A nanobody against the phosphocarrier protein HPr

A methionine, its long oily side chain borne on a short helix, marks this site on HPr from Lacrimispora saccharolytica. Other nonpolar residues lie nearby, along with aspartates, lysines and an arginine. HPr relays phosphoryl groups during bacterial sugar uptake.

Target sequence: MKAFDYTVREQSGIHARPAVKLAMESQKYNSRIILFLDEKTADASDVMAIMGLNIKFDDIIRVEITGTDEDTAYEGLRDFLFNRLPY

Starting nanobody: QVQLQESGGGLVQAGDSLRLSCTTSGSTLGIYNMGWFRQAPGEEREFGASILKTGGTNYADSVKGRFTISRDNAKNTVYLQMNSLKAEDTAVYYCAALYFAGSDYSDFPLYWGQGTQVTVSS

The two are predicted to dock like this:
């Protein structure tokens, strides 16, 4: 398992449009990717589950990655969240 | 534009089962990823269950094993079978549809129904 935290920099949070982009990125990997916010979790490949977290600006989400390609998914998801989502 | 209408809510006792329906109009169900969300008084709307247009399903941990989402594209209807209901399942249940076309990520409209009340008494 690989894991990291991300502090949400997106002013409108991670709602429909960013949630779709995150789900599409997550679907590139064979690993299971789980997002944590407080006591709630979501499968990161499911746009509706991500939207159900109600992720807001300045929230800290934990990303947990488990699978045969978890090292590749970890680097890809970190690059995506830190460098490719506009804020 | 798709319109969503929930039905099947009501007052039940803890331990009972209830089946919600969500009927689509204005478009065919088969092109949407569908979901059920719920909102208790004073709470934010929370994810319950989803079913992709390809048939894959996901569930919130709080309902996994008790709730089952299914779809009948021929009837333009999505179902939520709710078993072993608890007082904490009391909420307004909303159907949601997300259109997702090909590789175009710029327009992902999300549609909501009006909601149906489910009340579980102890």

All structures and binding outcomes here are computed, and none is measured. Residues are numbered sequentially along each chain, not by an antibody scheme. Every mutation is in the nanobody, and each step is compared with the best design so far, initially the starting sequence, which cannot be placed reliably on HPr.

Step 1. S50->L is expected to hurt. It replaces a small hydroxyl side chain in CDR2 with a branched hydrocarbon. Neither version has a dependable position on the target, so contacts cannot explain the loss. S50 stays.

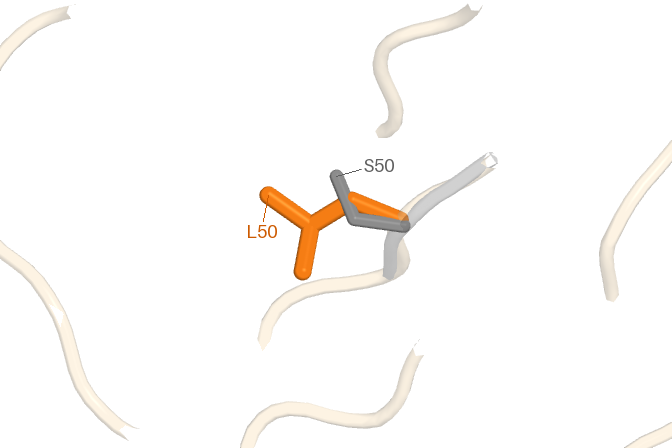
S50->L, with the old binder laid onto the new pose and no target residue near enough to draw; close-ups show old side chains in gray, new ones in orange and target residues in blue. Only one of the repeated predictions is pictured each time, with dashes for its possible hydrogen bonds; the description keeps to bonds found in a majority of the models.

Step 2. With A96->F, computed binding goes down. An aromatic ring at the base of CDR3 needs far more room than a methyl group, but the complex remains too uncertain to show whether crowding is responsible. A96 is kept.

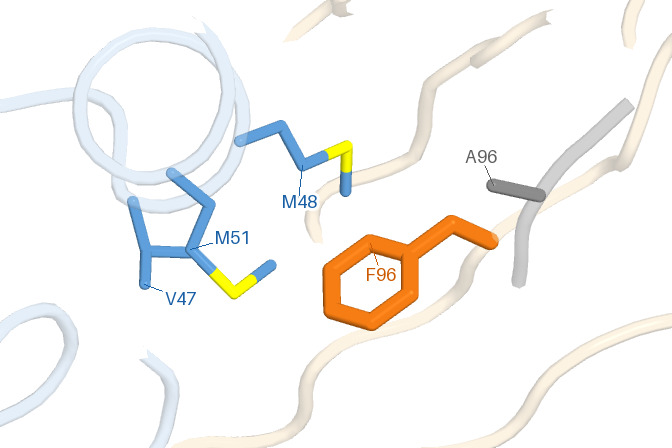
A96->F with target V47, M48 and M51.

Step 3. The A97->I variant is predicted to bind worse. Adding nonpolar bulk one position further along CDR3 also leaves the nanobody without a well-defined docking, and the mutation is dropped.

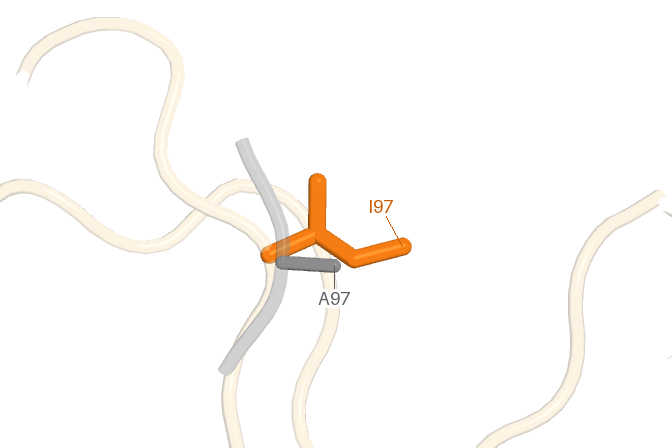
A97->I, with the old binder laid onto the new pose and no target residue in range.

Step 4. S50->Y + A97->I is expected to hurt. This enlarges small residues in both CDR2 and CDR3, and the placement stays unresolved. Since A97->I is unfavorable alone, tyrosine's own effect is unclear. Neither is retained.

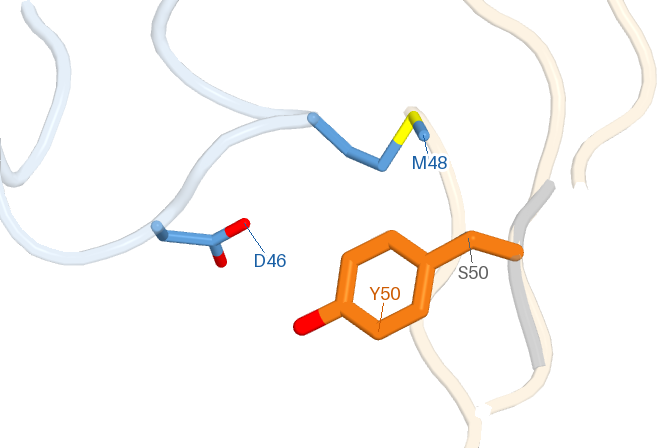
S50->Y with target D46 and M48, the old binder laid onto the new pose.

Step 5. With Y32->L + G56->R, computed binding goes up sharply. A credible complex emerges, in which CDR2's R56 forms a salt bridge with target D43, while CDR1's L32 makes no lasting contact. Pairing a positive charge with this strand aspartate plausibly anchors the loop, though L32 could contribute indirectly. This becomes the best design so far.

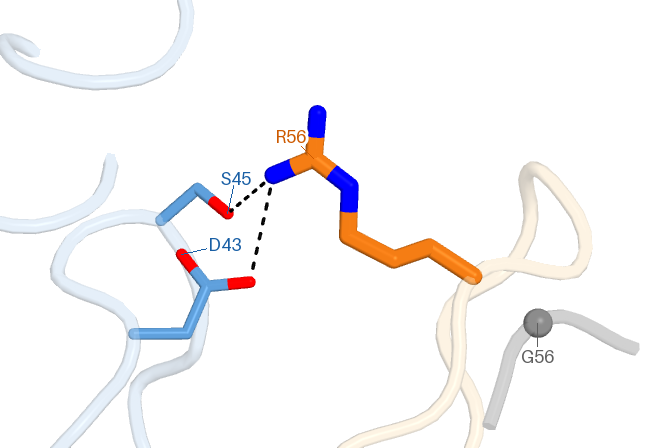
G56->R with target D43 and S45.

Step 6. L52->I + R56->L is predicted to bind worse. In CDR2, I52 rests against target D46 as leucine does, but L56 gives up the salt bridge and only grazes target S45. Nanobody N58 also loses its hydrogen bond to target D43. Leaving that carboxylate without these polar partners is the likely cost, and both mutations are discarded.

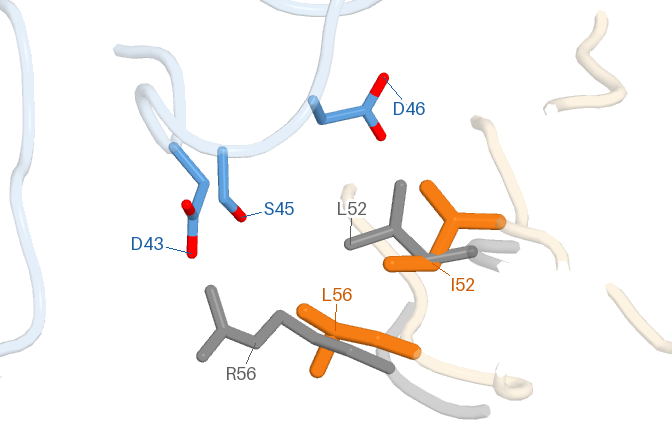
R56->L and L52->I with target D43, S45 and D46.

Step 7. R56->L + L110->Y is expected to hurt. CDR3's Y110 keeps leucine's contact with target M51 and adds A16, while nanobody F100 reaches target V20. However, the salt bridge disappears again, as do hydrogen bonds from nanobody N33 to target D46 and nanobody N58 to target D43. The extra packing apparently cannot repay these polar losses. R56 and L110 stay.

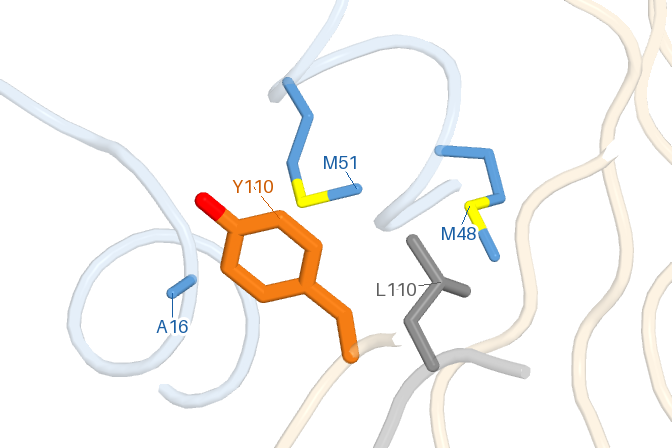
L110->Y with target A16, M48 and M51.

Step 8. Computed binding goes up with Y105->L + P109->E, both in CDR3. Tyrosine touches target V20 and M24, whereas leucine reaches only M24, and position 109 stays off the target in either form. Nanobody S106 gains a backbone hydrogen bond to target R17, suggesting that the loop settles differently. Neither mutation can be credited alone, and both are carried forward.

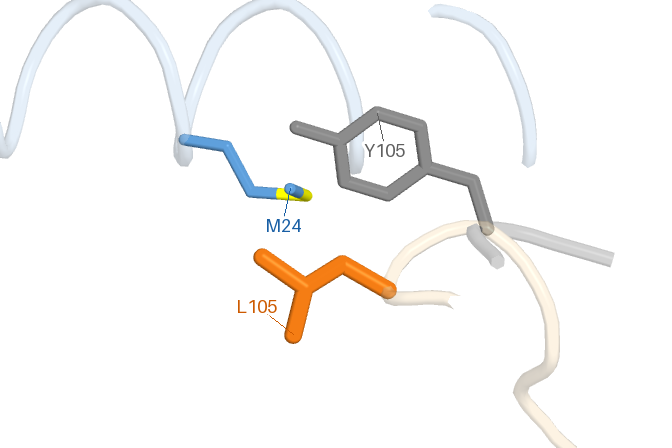
Y105->L with target M24, the old binder laid onto the new pose.

Step 9. G35->K + S50->Y is predicted to bind far worse. Beforehand, G35 in CDR1 just brushes target M48, while S50 lies against it and hydrogen-bonds to target D46. Afterwards, the nanobody has no reliable placement. Two large side chains probably fill space that the methionine needs, though either could be the main cause. The pair is rejected.

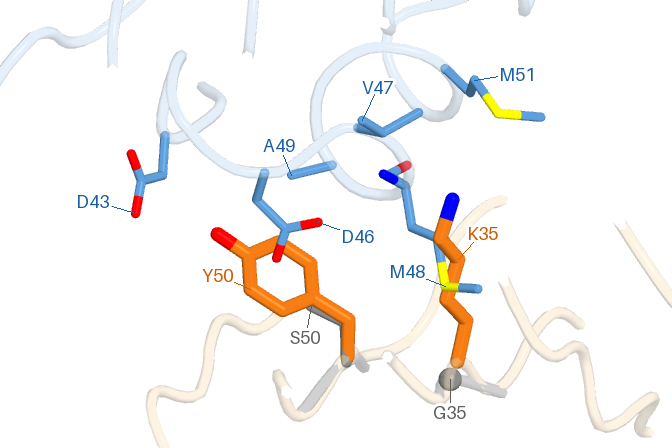
S50->Y and G35->K with target D43, D46, V47, M48, A49 and M51, the variant laid onto the earlier design's pose.

Step 10. G30->S + N33->S leaves computed binding about the same. Position 30 of CDR1 has no regular target partner. The shorter S33 loses asparagine's hydrogen bond to target D46 and most of its contact with M48, which nanobody A96 now touches. That hydrogen bond seems dispensable here, but the best design so far is unchanged.

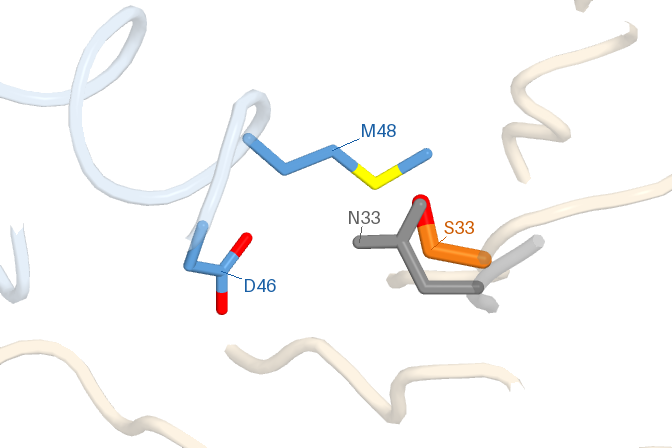
N33->S with target D46 and M48.

Step 11. N58->V + F108->W is expected to hurt. CDR3's W108 covers the same target residues as phenylalanine: A16, R17 and V20. CDR2's V58 still touches target D46 but cannot make asparagine's hydrogen bonds to D43 and D46, and nanobody S106 loses its bond to target R17. These losses may outweigh a new salt bridge from framework E44 to target K56. Neither mutation is adopted.

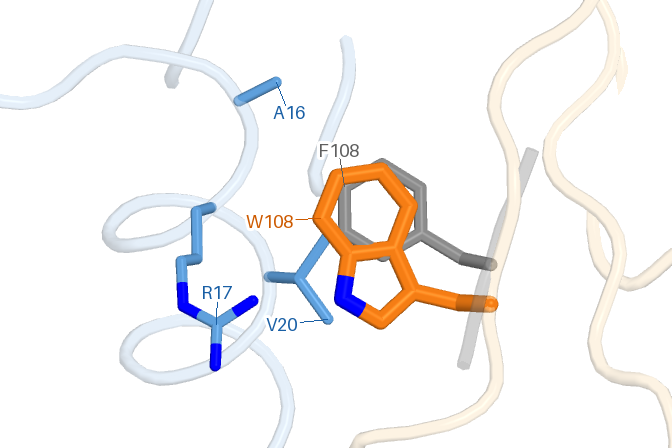
F108->W with target A16, R17 and V20.

Step 12. L52->F + L105->Y, which restores the original tyrosine, is predicted to bind better. The two rings keep the leucines' partners, target D46 and M24 respectively. Elsewhere, framework E44 meets target N54 and pairs with K56, and framework R45 gains a backbone hydrogen bond to N54. Nanobody R56 is also no longer near the like-charged target R32. A slightly different seating may explain the gain, despite framework F47 leaving target G52. Both mutations are kept.

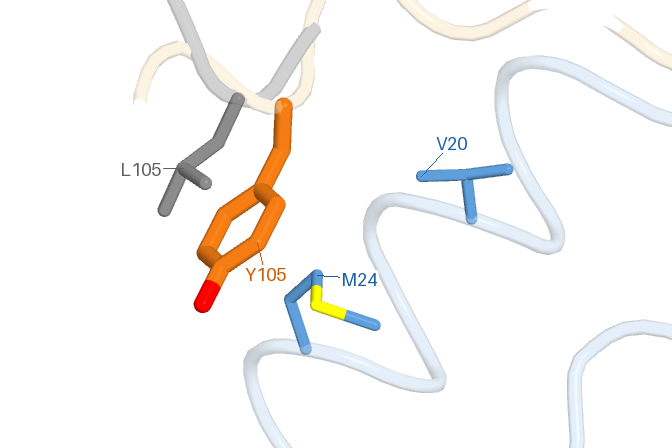
L105->Y with target V20 and M24.

Step 13. With F52->V + F100->W, computed binding goes down steeply. The short V52 scarcely reaches target D46, and CDR3's W100 loses phenylalanine's contact with target V20. Framework E44 and R45 also let go of target N54. One side chain may be too small and the other too large, but their effects are not separated. Both phenylalanines stay.

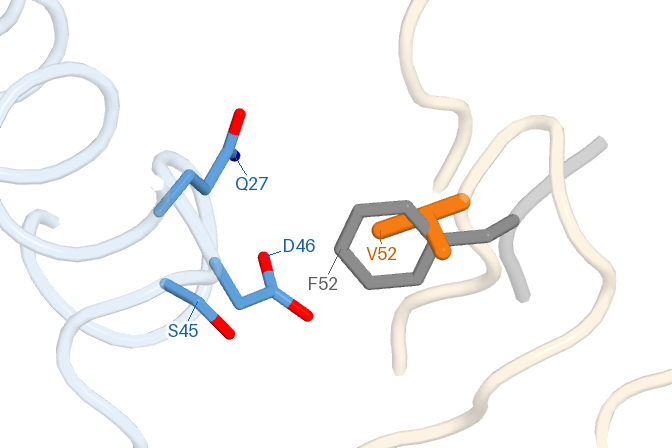
F52->V with target Q27, S45 and D46.

Step 14. N58->F is expected to hurt. The ring lies against target D43 and D46, as asparagine does, but cannot hydrogen-bond to D46. Nanobody R56 also loses its hydrogen bond to target S45. Together with step 11, this suggests that the acidic loop region wants a polar partner at position 58, so N58 remains.

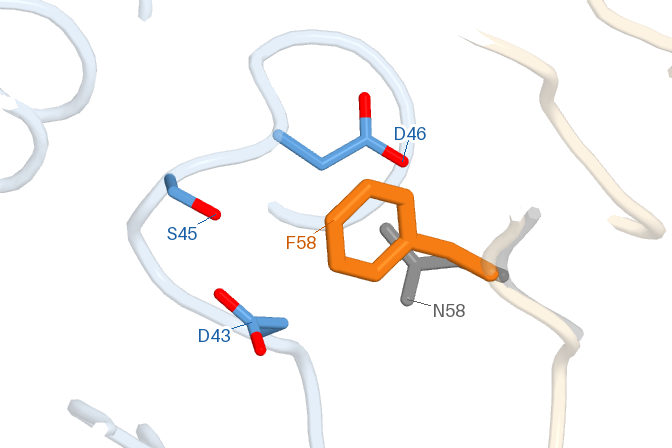
N58->F with target D43, S45 and D46.

Step 15. The T28->P variant is predicted to bind better. Neither residue holds a target contact, and nanobody N33 even loses its packing against target M48, so the contacts do not explain the gain. Proline restricts the backbone and might steady CDR1. It joins the best design so far.

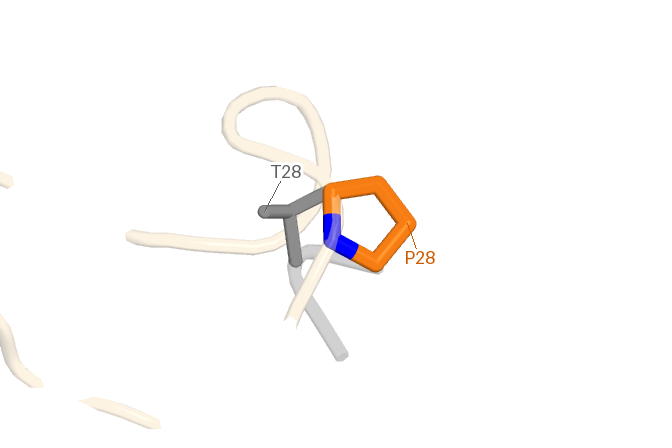
T28->P, with no target residue close enough to draw.

Step 16. A101->P is expected to make little difference. This CDR3 position has no persistent contact before or after, and constraining its backbone brings no evident benefit. A101 is retained.

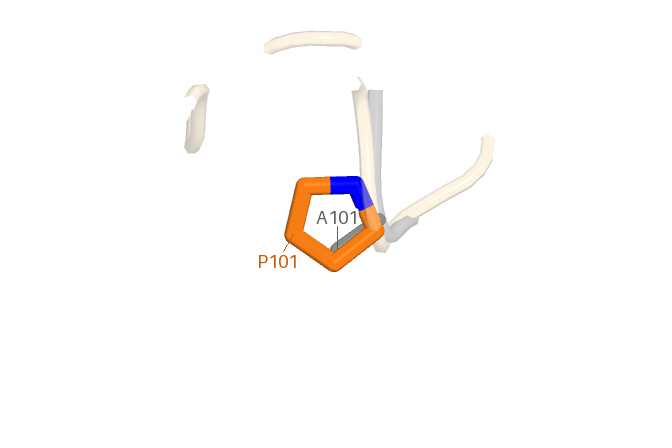
A101->P, with no target residue in range.

Step 17. Computed binding is essentially unchanged by G30->S + T54->S. These small substitutions in CDR1 and CDR2 involve no stable contact with HPr, which may explain their tolerance. Neither is carried forward.

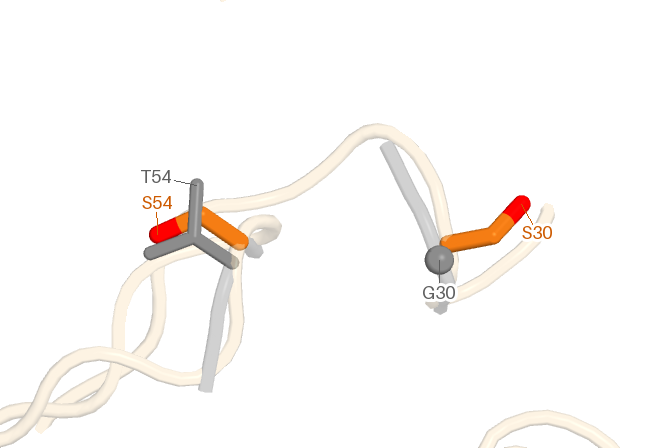
G30->S and T54->S, with no target residue near enough to show.

The best design overall comes from step 15 and carries T28->P + Y32->L + L52->F + G56->R + P109->E. It has a confidently modelled interface and is predicted to bind far better than the start.

Final nanobody: QVQLQESGGGLVQAGDSLRLSCTTSGSPLGILNMGWFRQAPGEEREFGASIFKTGRTNYADSVKGRFTISRDNAKNTVYLQMNSLKAEDTAVYYCAALYFAGSDYSDFELYWGQGTQVTVSS

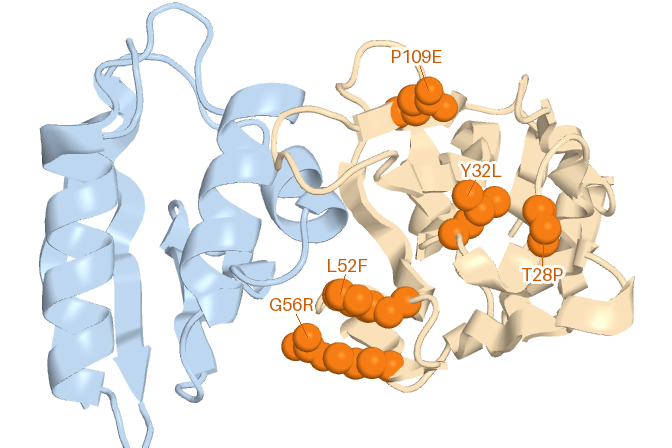
The final complex, with HPr pale blue, the nanobody pale orange and side chains that differ from the start as orange spheres.

The predictions favor polar partners for the target's acidic stretch: nanobody R56 for D43 and S45, and N58 and the small S50 for D46, with F52 lying alongside. For the helices they favor nonpolar cover. Framework F37 and F47 meet target M48, L98 meets V47, and L110 and W112 meet M51. Nanobody F100, Y105 and F108 spread over target A16, V20 and M24, while the S106 backbone bonds to R17. At the rim, nanobody E44, R45 and D61 engage target K56, N54 and T41. Several of these positions are never varied, so their importance is inferred from the modelled structure alone.

The predictions disfavor nonpolar replacements at nanobody positions 56 and 58, added bulk at 50, 96 and 97, and the pairings G35->K + S50->Y and F52->V + F100->W. They favor leaving room for target M48 and keeping the aspartates paired, and the gain with P28 suggests that loop residues outside the interface also deserve attention.